# Shaping a minibinder against a Tox-MPTase4 domain protein

The target is a Tox-MPTase4 domain-containing protein from Alphaproteobacteria, possibly represented here by a single domain. Its site spans strands near the N-terminus, a neighbouring helical surface and a C-terminal loop.

Target sequence: MFYDANLGFRGSSIVKSGPAIFLEACGVGDIIDWPTSLDSEDAAELDRLRLDGHDVSRVGKKHLVSPSLDAVRATQLYRTLLHEIGHWRDWLEKVEMPSDQGEDYSTLYDRYFARPKSEREAFAHRYADNLRATLEKKGVIPFPRIEA

Starting minibinder, 71 residues: MSKIYYGIFVKSEDGEKVLLLILKDLDLEIDPKEILEEYAKKILEAEGLKGLKVEAVPFREDDEDIEVEEL

This is the structural model for those sequences.
Amino acid sequence: MFYDANLGFRGSSIVKSGPAIFLEACGVGDIIDWPTSLDSEDAAELDRLRLDGHDVSRVGKKHLVSPSLDAVRATQLYRTLLHEIGHWRDWLEKVEMPSDQGEDYSTLYDRYFARPKSEREAFAHRYADNLRATLEKKGVIPFPRIEA
Amino acid sequence: MSKIYYGIFVKSEDGEKVLLLILKDLDLEIDPKEILEEYAKKILEAEGLKGLKVEAVPFREDDEDIEVEEL
Repeated sequence: MFYDANLGFRGSSIVKSGPAIFLEACGVGDIIDWPTSLDSEDAAELDRLRLDGHDVSRVGKKHLVSPSLDAVRATQLYRTLLHEIGHWRDWLEKVEMPSDQGEDYSTLYDRYFARPKSEREAFAHRYADNLRATLEKKGVIPFPRIEA
Repeated sequence: MSKIYYGIFVKSEDGEKVLLLILKDLDLEIDPKEILEEYAKKILEAEGLKGLKVEAVPFREDDEDIEVEEL
């Protein structure tokens, strides 16, 4: 999730502020149940999880996703983080930069959120795919976990 | 034991922008500060944003007040 966030200590002034990305993860060894009847958005995400290296199997009427350390890292660090940075870039290009150049912030804000959520998500997915490919070509990803 | 979050902070040469990344469930990485800083820096360089300072700052879940507005 992409946010504008303020961090502070209890009863004190704000210490840190700015754009924030919140990533969620499941623990290694958890099993995630998915129904076999999926809408198109969920079906696409299941395919993306498979591409990230998750073991996706079909058991009866369910898809079971078995997270592993490498697959969870790929989802979080190599895809979801980049997707949220895509939202940040979209916001910068359509709201922050024009506002800094003198356009009315409230008008830009309203126009940004008038866009369908599906359009904003599609932009972020394209951004993440392109950036991931670039990082792979440069040898930036994959990178090892620090273990000790 | 409280979970530790990591905030990723980025400042331009003018000091105007801050990027905050919060990771939950840090069992995946045993001290991700240095890795997150290096990775974020390489991401920014791939976007043509060189010379930015990157800092990953740990927070405890129960020690921080976080106010958010979804964008």

Every structure and outcome here comes from computational prediction, with no laboratory measurement behind it. Each variant is compared with the working design, the best so far, and its substitutions carry forward only if it ranks better. Residues belong to the binder unless identified as the target's.

## The helix and the strands

Problem: How does p.Tyr39Met, in the binder's helix, fare?

Solution: It ranks far worse. Tyr39 lies among target Leu77, Leu81, Val140, Ile141 and Phe143 and hydrogen-bonds to the backbone of target Leu77. With methionine, the binder cannot be placed reliably, suggesting that hydrophobicity alone cannot replace the ring and its hydroxyl.

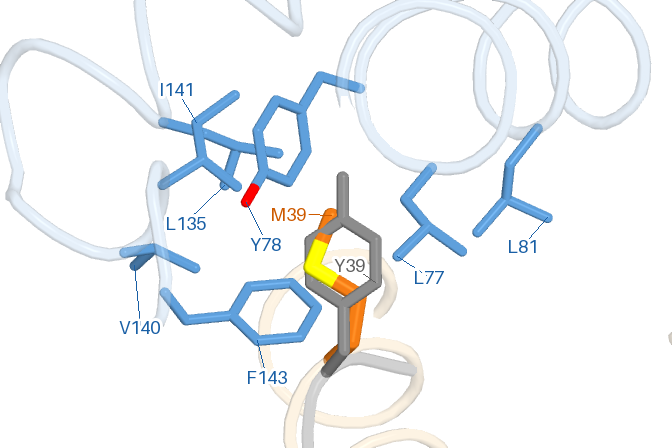
p.Tyr39Met, with the old side chain gray, the new one orange and target residues, including Leu77 and Phe143, blue. Dashes in these pictures mark polar contacts in a single prediction; some don't hold up in repeat predictions, and the text doesn't count them.

Problem: What does the loop substitution p.Lys17Ile do?

Solution: The rank stays about the same. Lys17 has no steady partner, whereas isoleucine touches target Lys16. Contacts also appear elsewhere, including a salt bridge from Asp31 to target Arg73, but bring no clear benefit.

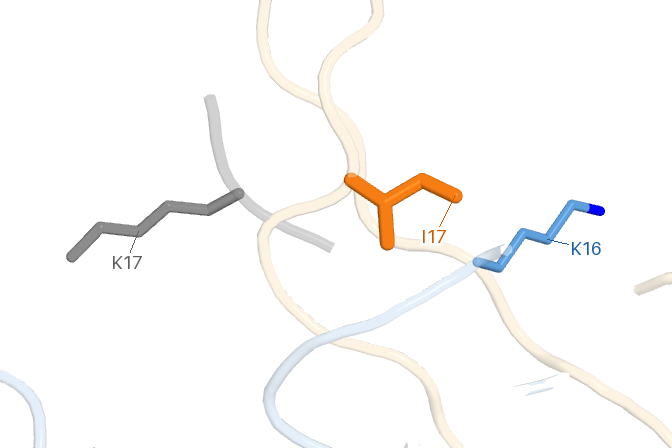
p.Lys17Ile beside target Lys16, with the old binder laid onto the new pose.

Problem: What follows from p.Tyr39Leu/p.Glu70Tyr, in the helix and fourth strand?

Solution: This variant ranks far worse, and its placement is uncertain. Glu70 originally rests against target Met1 and Tyr3. Either substitution could contribute, but leucine, like methionine, lacks the ring and hydroxyl of Tyr39, making that loss the likelier cause.

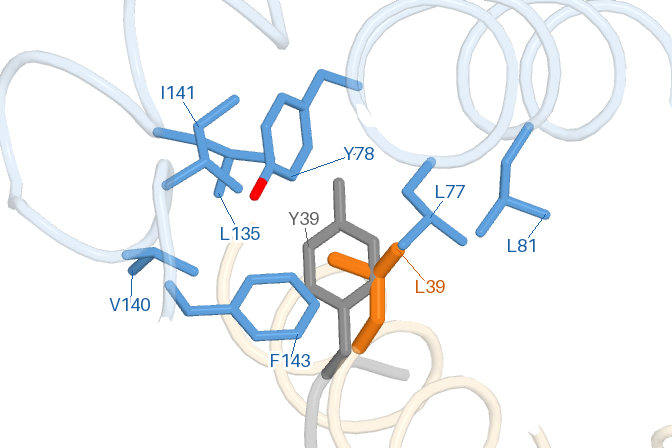
p.Tyr39Leu with target Leu77, Leu81, Val140, Ile141 and Phe143.

Problem: Where does p.Leu21Thr/p.Ile43Trp/p.Glu64Met/p.Glu69Arg rank?

Solution: It ranks far worse, with no dependable pose. In the working design, Leu21 on the second strand meets target Ile21, Leu23 and Leu81, and helical Ile43 meets target Leu82 and Ile85. On the fourth strand, Glu64 touches target Phe9 and Glu69 pairs with target Asp4. Polar threonine or bulky tryptophan could disturb the hydrophobic contacts, but neither is tested alone.

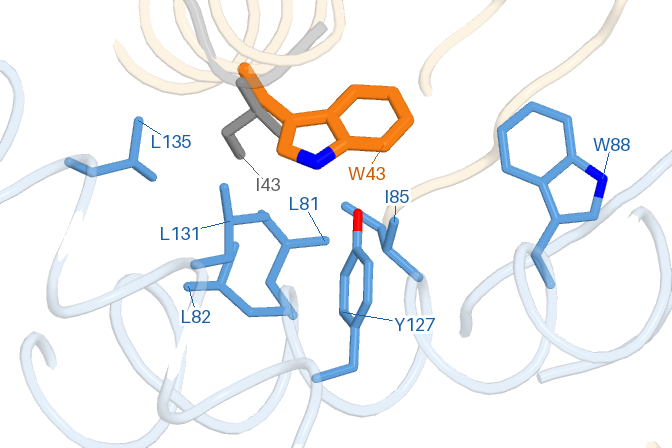
p.Ile43Trp with target Leu81, Leu82, Ile85 and Trp88.

Problem: How does p.Leu21Thr/p.Lys42Arg/p.Glu70Ala/p.Leu71Trp compare?

Solution: It ranks worse, again without a reliable placement. Beforehand, helical Lys42 leans on target Val140, while terminal Leu71 pairs with the backbone of target Phe2 and touches target Trp91. Threonine at position 21 recurs from the previous variant, which raises suspicion without establishing a cause.

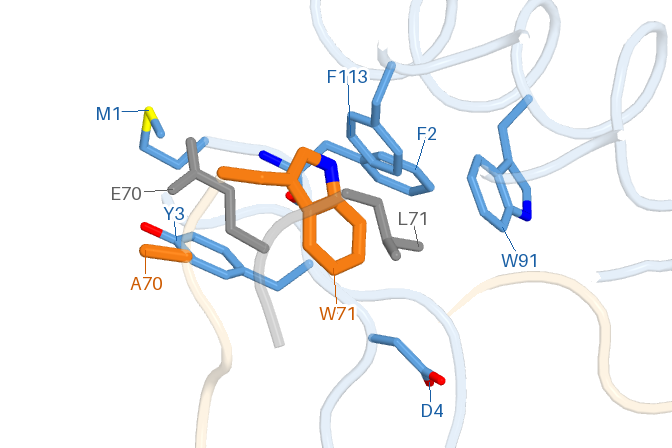
p.Glu70Ala/p.Leu71Trp laid onto the earlier design's pose, near target Met1, Phe2, Tyr3 and Trp91.

## Along the paired strands

Problem: What happens with p.Val18Leu/p.Glu70Leu, on the second and fourth strands?

Solution: The ranking hardly moves. Position 18 trades target Ser17 for target Trp88. Leu70 keeps glutamate's contacts with target Met1 and Tyr3, suggesting that these do not require a charge.

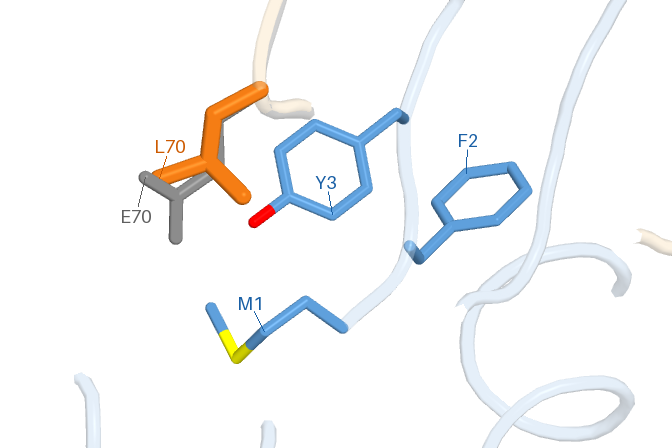
p.Glu70Leu beside target Met1, Phe2 and Tyr3.

Problem: How does a charge reversal on the second strand, p.Lys24Glu, fare?

Solution: It ranks about level. Lysine only grazes target Leu23, Glu24 and Ala25, and glutamate finds no lasting partner. Leu21 loses contact with target Ile21 and Leu81 at no evident cost.

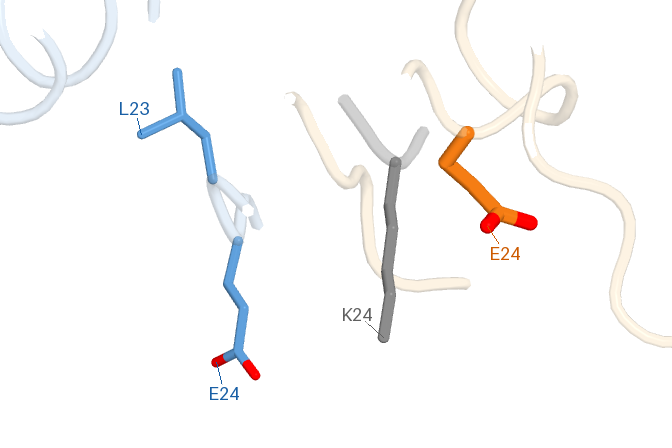
The binder's p.Lys24Glu near target Leu23 and Glu24.

Problem: What comes of shortening a fourth-strand side chain with p.Glu67Asp?

Solution: The rank is essentially unchanged. Both residues pair backbone to backbone with target Asn6, an interaction that need not depend on side-chain length. Asp63 gains similar pairing with target Arg10.

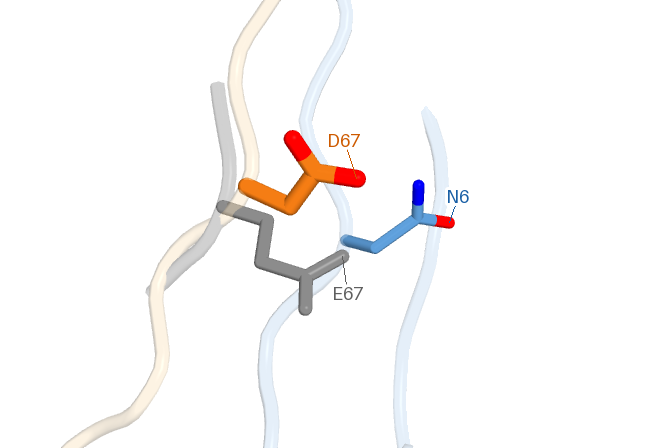
p.Glu67Asp opposite target Asn6.

Problem: Where does p.Phe9Leu/p.Leu20Glu/p.Ile22Met/p.Glu70Gln, all on strands, rank?

Solution: It ranks about the same. Leu9 only brushes target Lys16, which Phe9 contacts more fully. Glu20 leaves target Leu7 for target Lys16, Met22 picks up target Leu7, and Gln70 keeps the old partners. Positions 20 and 22 retain their backbone bonds to target Pro19, Ile21 and Leu23, which may explain the tolerance.

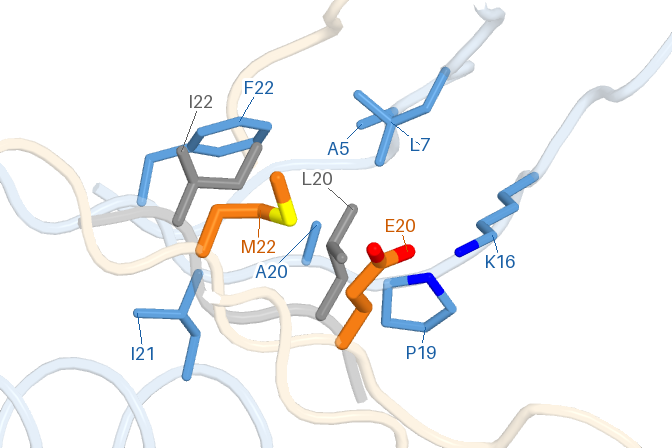
p.Leu20Glu/p.Ile22Met with target Leu7, Lys16, Pro19, Ile21 and Phe22.

## The loops and the helical face

Problem: What does p.Leu19Tyr/p.Leu28Phe/p.Ile35Leu/p.Leu71Lys do?

Solution: It makes little difference to the rank. Strand position 19 moves from target Ile21 to target Pro19 and Trp88. In the loop, the larger Phe28 keeps target Leu69 and Val72 and adds target Arg73, Gln76 and Leu77. Helical position 35 stays against target Phe143 and Ile146, and Lys71 gains a salt bridge with target Asp4. Added contacts do not guarantee a better design.

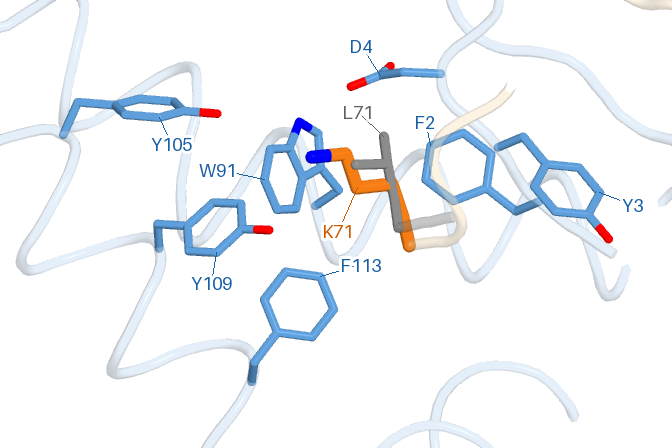
p.Leu71Lys near target Phe2, Asp4 and Trp91.

Problem: How does p.Leu20Glu/p.Leu28Tyr/p.Ile43Tyr/p.Glu47Ile fare?

Solution: It ranks far worse, and no trustworthy pose emerges. Glu20 and an aromatic residue at 28 have each been tolerated in other combinations, pointing tentatively to the helix. Tyr43 may crowd target Leu82 and Ile85, while Ile47 cannot reproduce the hydrogen bond from Glu47 to target Tyr127.

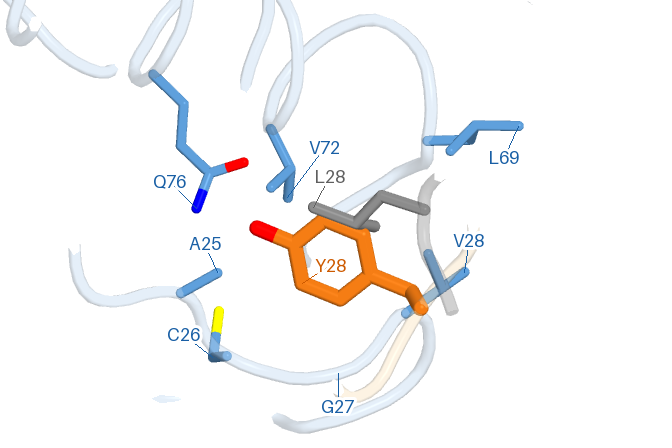
p.Leu28Tyr laid onto the earlier design's pose, near target Leu69, Val72 and Gln76.

Problem: What follows from p.Ile43Tyr/p.Ala46Trp, both in the helix?

Solution: The pair ranks far worse and leaves the binder's position uncertain. Ala46 sits just within reach of target Leu131, Thr134, Leu135 and Lys138, so tryptophan may not fit. Every variant so far with an aromatic residue at 43 ranks far worse, consistent with limited room, although each carries other substitutions.

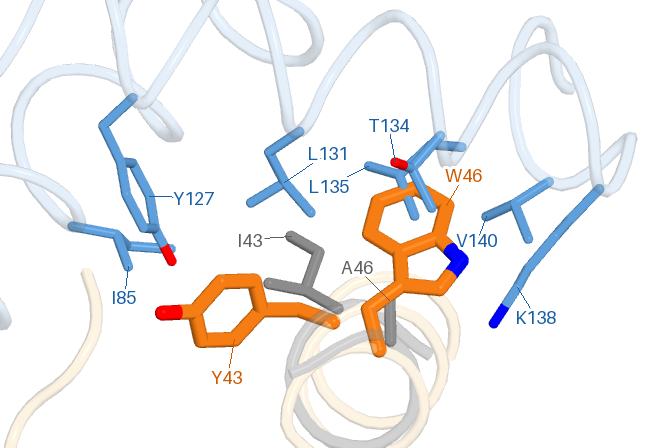
p.Ile43Tyr/p.Ala46Trp laid onto the earlier design's pose, near target Ile85, Leu131, Thr134 and Leu135.

Problem: How does p.Lys11Tyr/p.Lys17Ile/p.Lys24Glu/p.Glu29Asn, across strands and loops, compare?

Solution: It ranks better and becomes the working design. Tyr11 hydrogen-bonds to target Lys16 and Ile17 rests against it, where neither lysine had a steady partner. Binder Glu24 now pairs with the backbone of target Leu23 and hydrogen-bonds to that of target Ala25. Asn29 gives up glutamate's contacts with target Arg73 and Arg145, while Asp31 takes over the salt bridge to target Arg73.

Removing positive charge near target Lys16 may help. Since the substitutions at 17 and 24 are each neutral alone, the gain presumably involves position 11, position 29 or the combination.

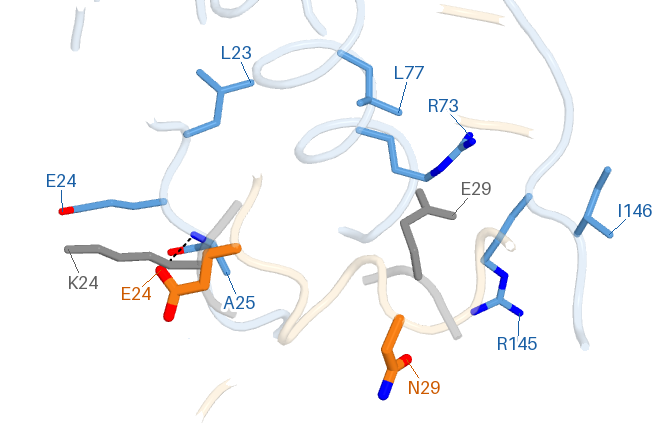
p.Lys24Glu/p.Glu29Asn with target Leu23, Ala25, Arg73 and Arg145.

Problem: What does p.Glu47Met, in the helix, do?

Solution: The variant ranks far better and is carried forward. In the preceding design, Glu47 forms a salt bridge with target Arg89 and a hydrogen bond with target Tyr127. Methionine surrenders both but keeps a backbone hydrogen bond to target Arg89 and settles among target Ile85, Trp88, Arg89, Tyr127 and Leu131. This largely hydrophobic pocket probably suits a flexible, uncharged chain better than a carboxylate, which is costly to remove from water.

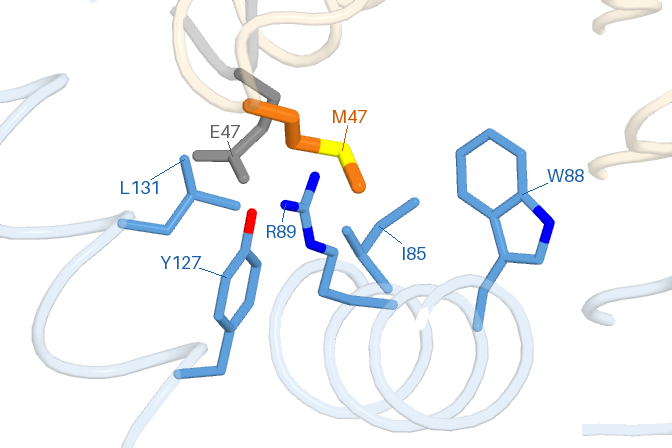
p.Glu47Met among target Ile85, Trp88, Arg89, Tyr127 and Leu131.

## Across the sheet and helix

Problem: Where does p.Val18Leu/p.Leu28Ala rank?

Solution: It ranks worse. Val18 only skims target Pro19 and Trp88, and Leu28 has no steady partner in this working design. Their replacements make backbone hydrogen bonds to target Trp88 and Arg145, respectively, so the contacts do not explain the decline.

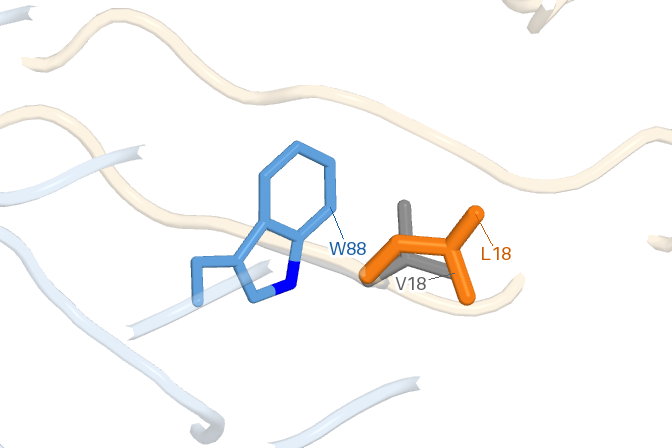
p.Val18Leu beside target Trp88.

Problem: What happens with p.Leu21Val/p.Glu64Ala, on the second and fourth strands?

Solution: This pair ranks better and joins the working design. Val21 keeps leucine's contact with target Ile21 but not target Leu81, and Ala64 still touches target Phe9. Nearby, Leu20 gains target Leu7 and Asp63 pairs with the backbone of target Arg10. Valine's preference for strands, or less charge in an acidic stretch of the binder, could help, but their effects cannot be separated.

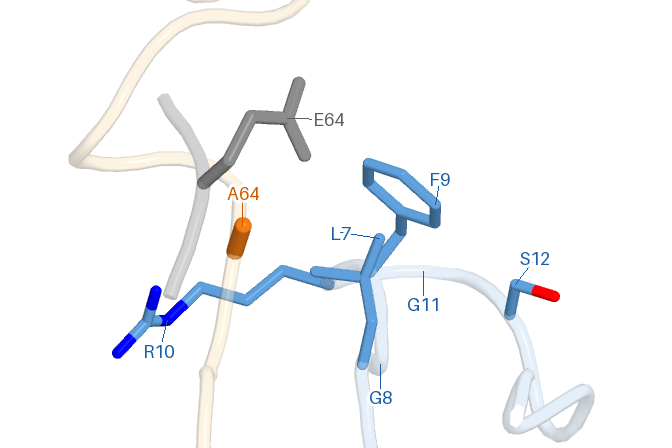
p.Glu64Ala near target Leu7, Gly8, Phe9 and Arg10.

Problem: How does p.Glu69Asp, on the fourth strand, fare?

Solution: Its rank is about the same. Backbone pairing with target Asp4 persists, and although aspartate brings its negative charge close to that residue's own, no clear penalty follows.

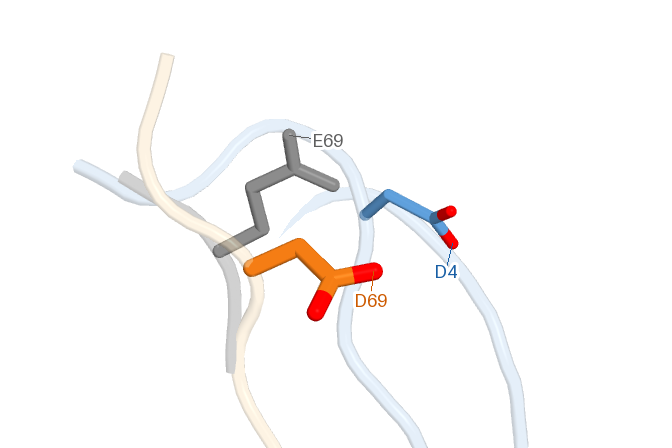
p.Glu69Asp opposite target Asp4.

Problem: What follows from p.Val18Ile/p.Tyr39Leu/p.Lys42Phe/p.Asp63Tyr?

Solution: It ranks far worse. Ile18 remains peripheral, Tyr63 preserves backbone pairing with target Arg10, and Phe42 touches target Leu135 as well as target Val140. Leu39, however, loses the hydrogen bond and scarcely reaches target Leu77 and Phe143, while Met47 loses target Tyr127 and Leu131. Removing Tyr39 is the likeliest cause, given the earlier single substitution there.

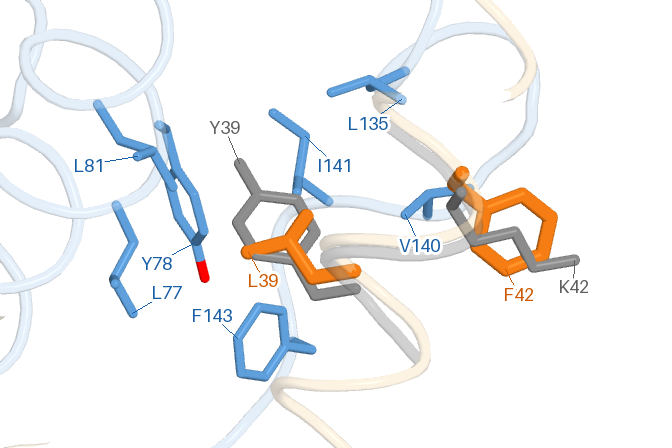
p.Tyr39Leu/p.Lys42Phe with target Leu77, Leu135, Val140 and Phe143.

## The whole interface

The best design carries p.Lys11Tyr/p.Lys17Ile/p.Leu21Val/p.Lys24Glu/p.Glu29Asn/p.Glu47Met/p.Glu64Ala. It ranks far better than the start, and its interface is predicted with confidence.

Final sequence: MSKIYYGIFVYSEDGEIVLLVILEDLDLNIDPKEILEEYAKKILEAMGLKGLKVEAVPFREDDADIEVEEL

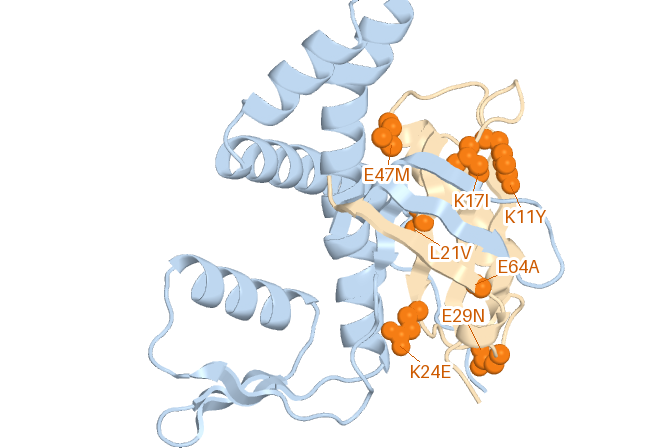
The final complex, with the target pale blue, the binder pale orange and side chains that differ from the start as orange spheres.

The predictions favor a binder whose helix fits the target's hydrophobic surface closely. They prefer tyrosine at 39, supplying both a ring and a hydrogen bond to target Leu77, and methionine over glutamate at 47, beside target Trp88 and Tyr127. A moderately sized aliphatic residue, isoleucine, appears to suit position 43.

The second and fourth strands supply backbone pairing, and positions 20, 22, 67 and 69 tolerate the substitutions that preserve it. Tyr11 and Ile17 near target Lys16 are favored together with binder Glu24 and Asn29, and Val21 is favored together with Ala64.

The predictions argue against replacing Tyr39 with methionine or leucine. Less certainly, because the evidence comes from combined substitutions, they also discourage large aromatics at 43 or 46 and threonine at 21.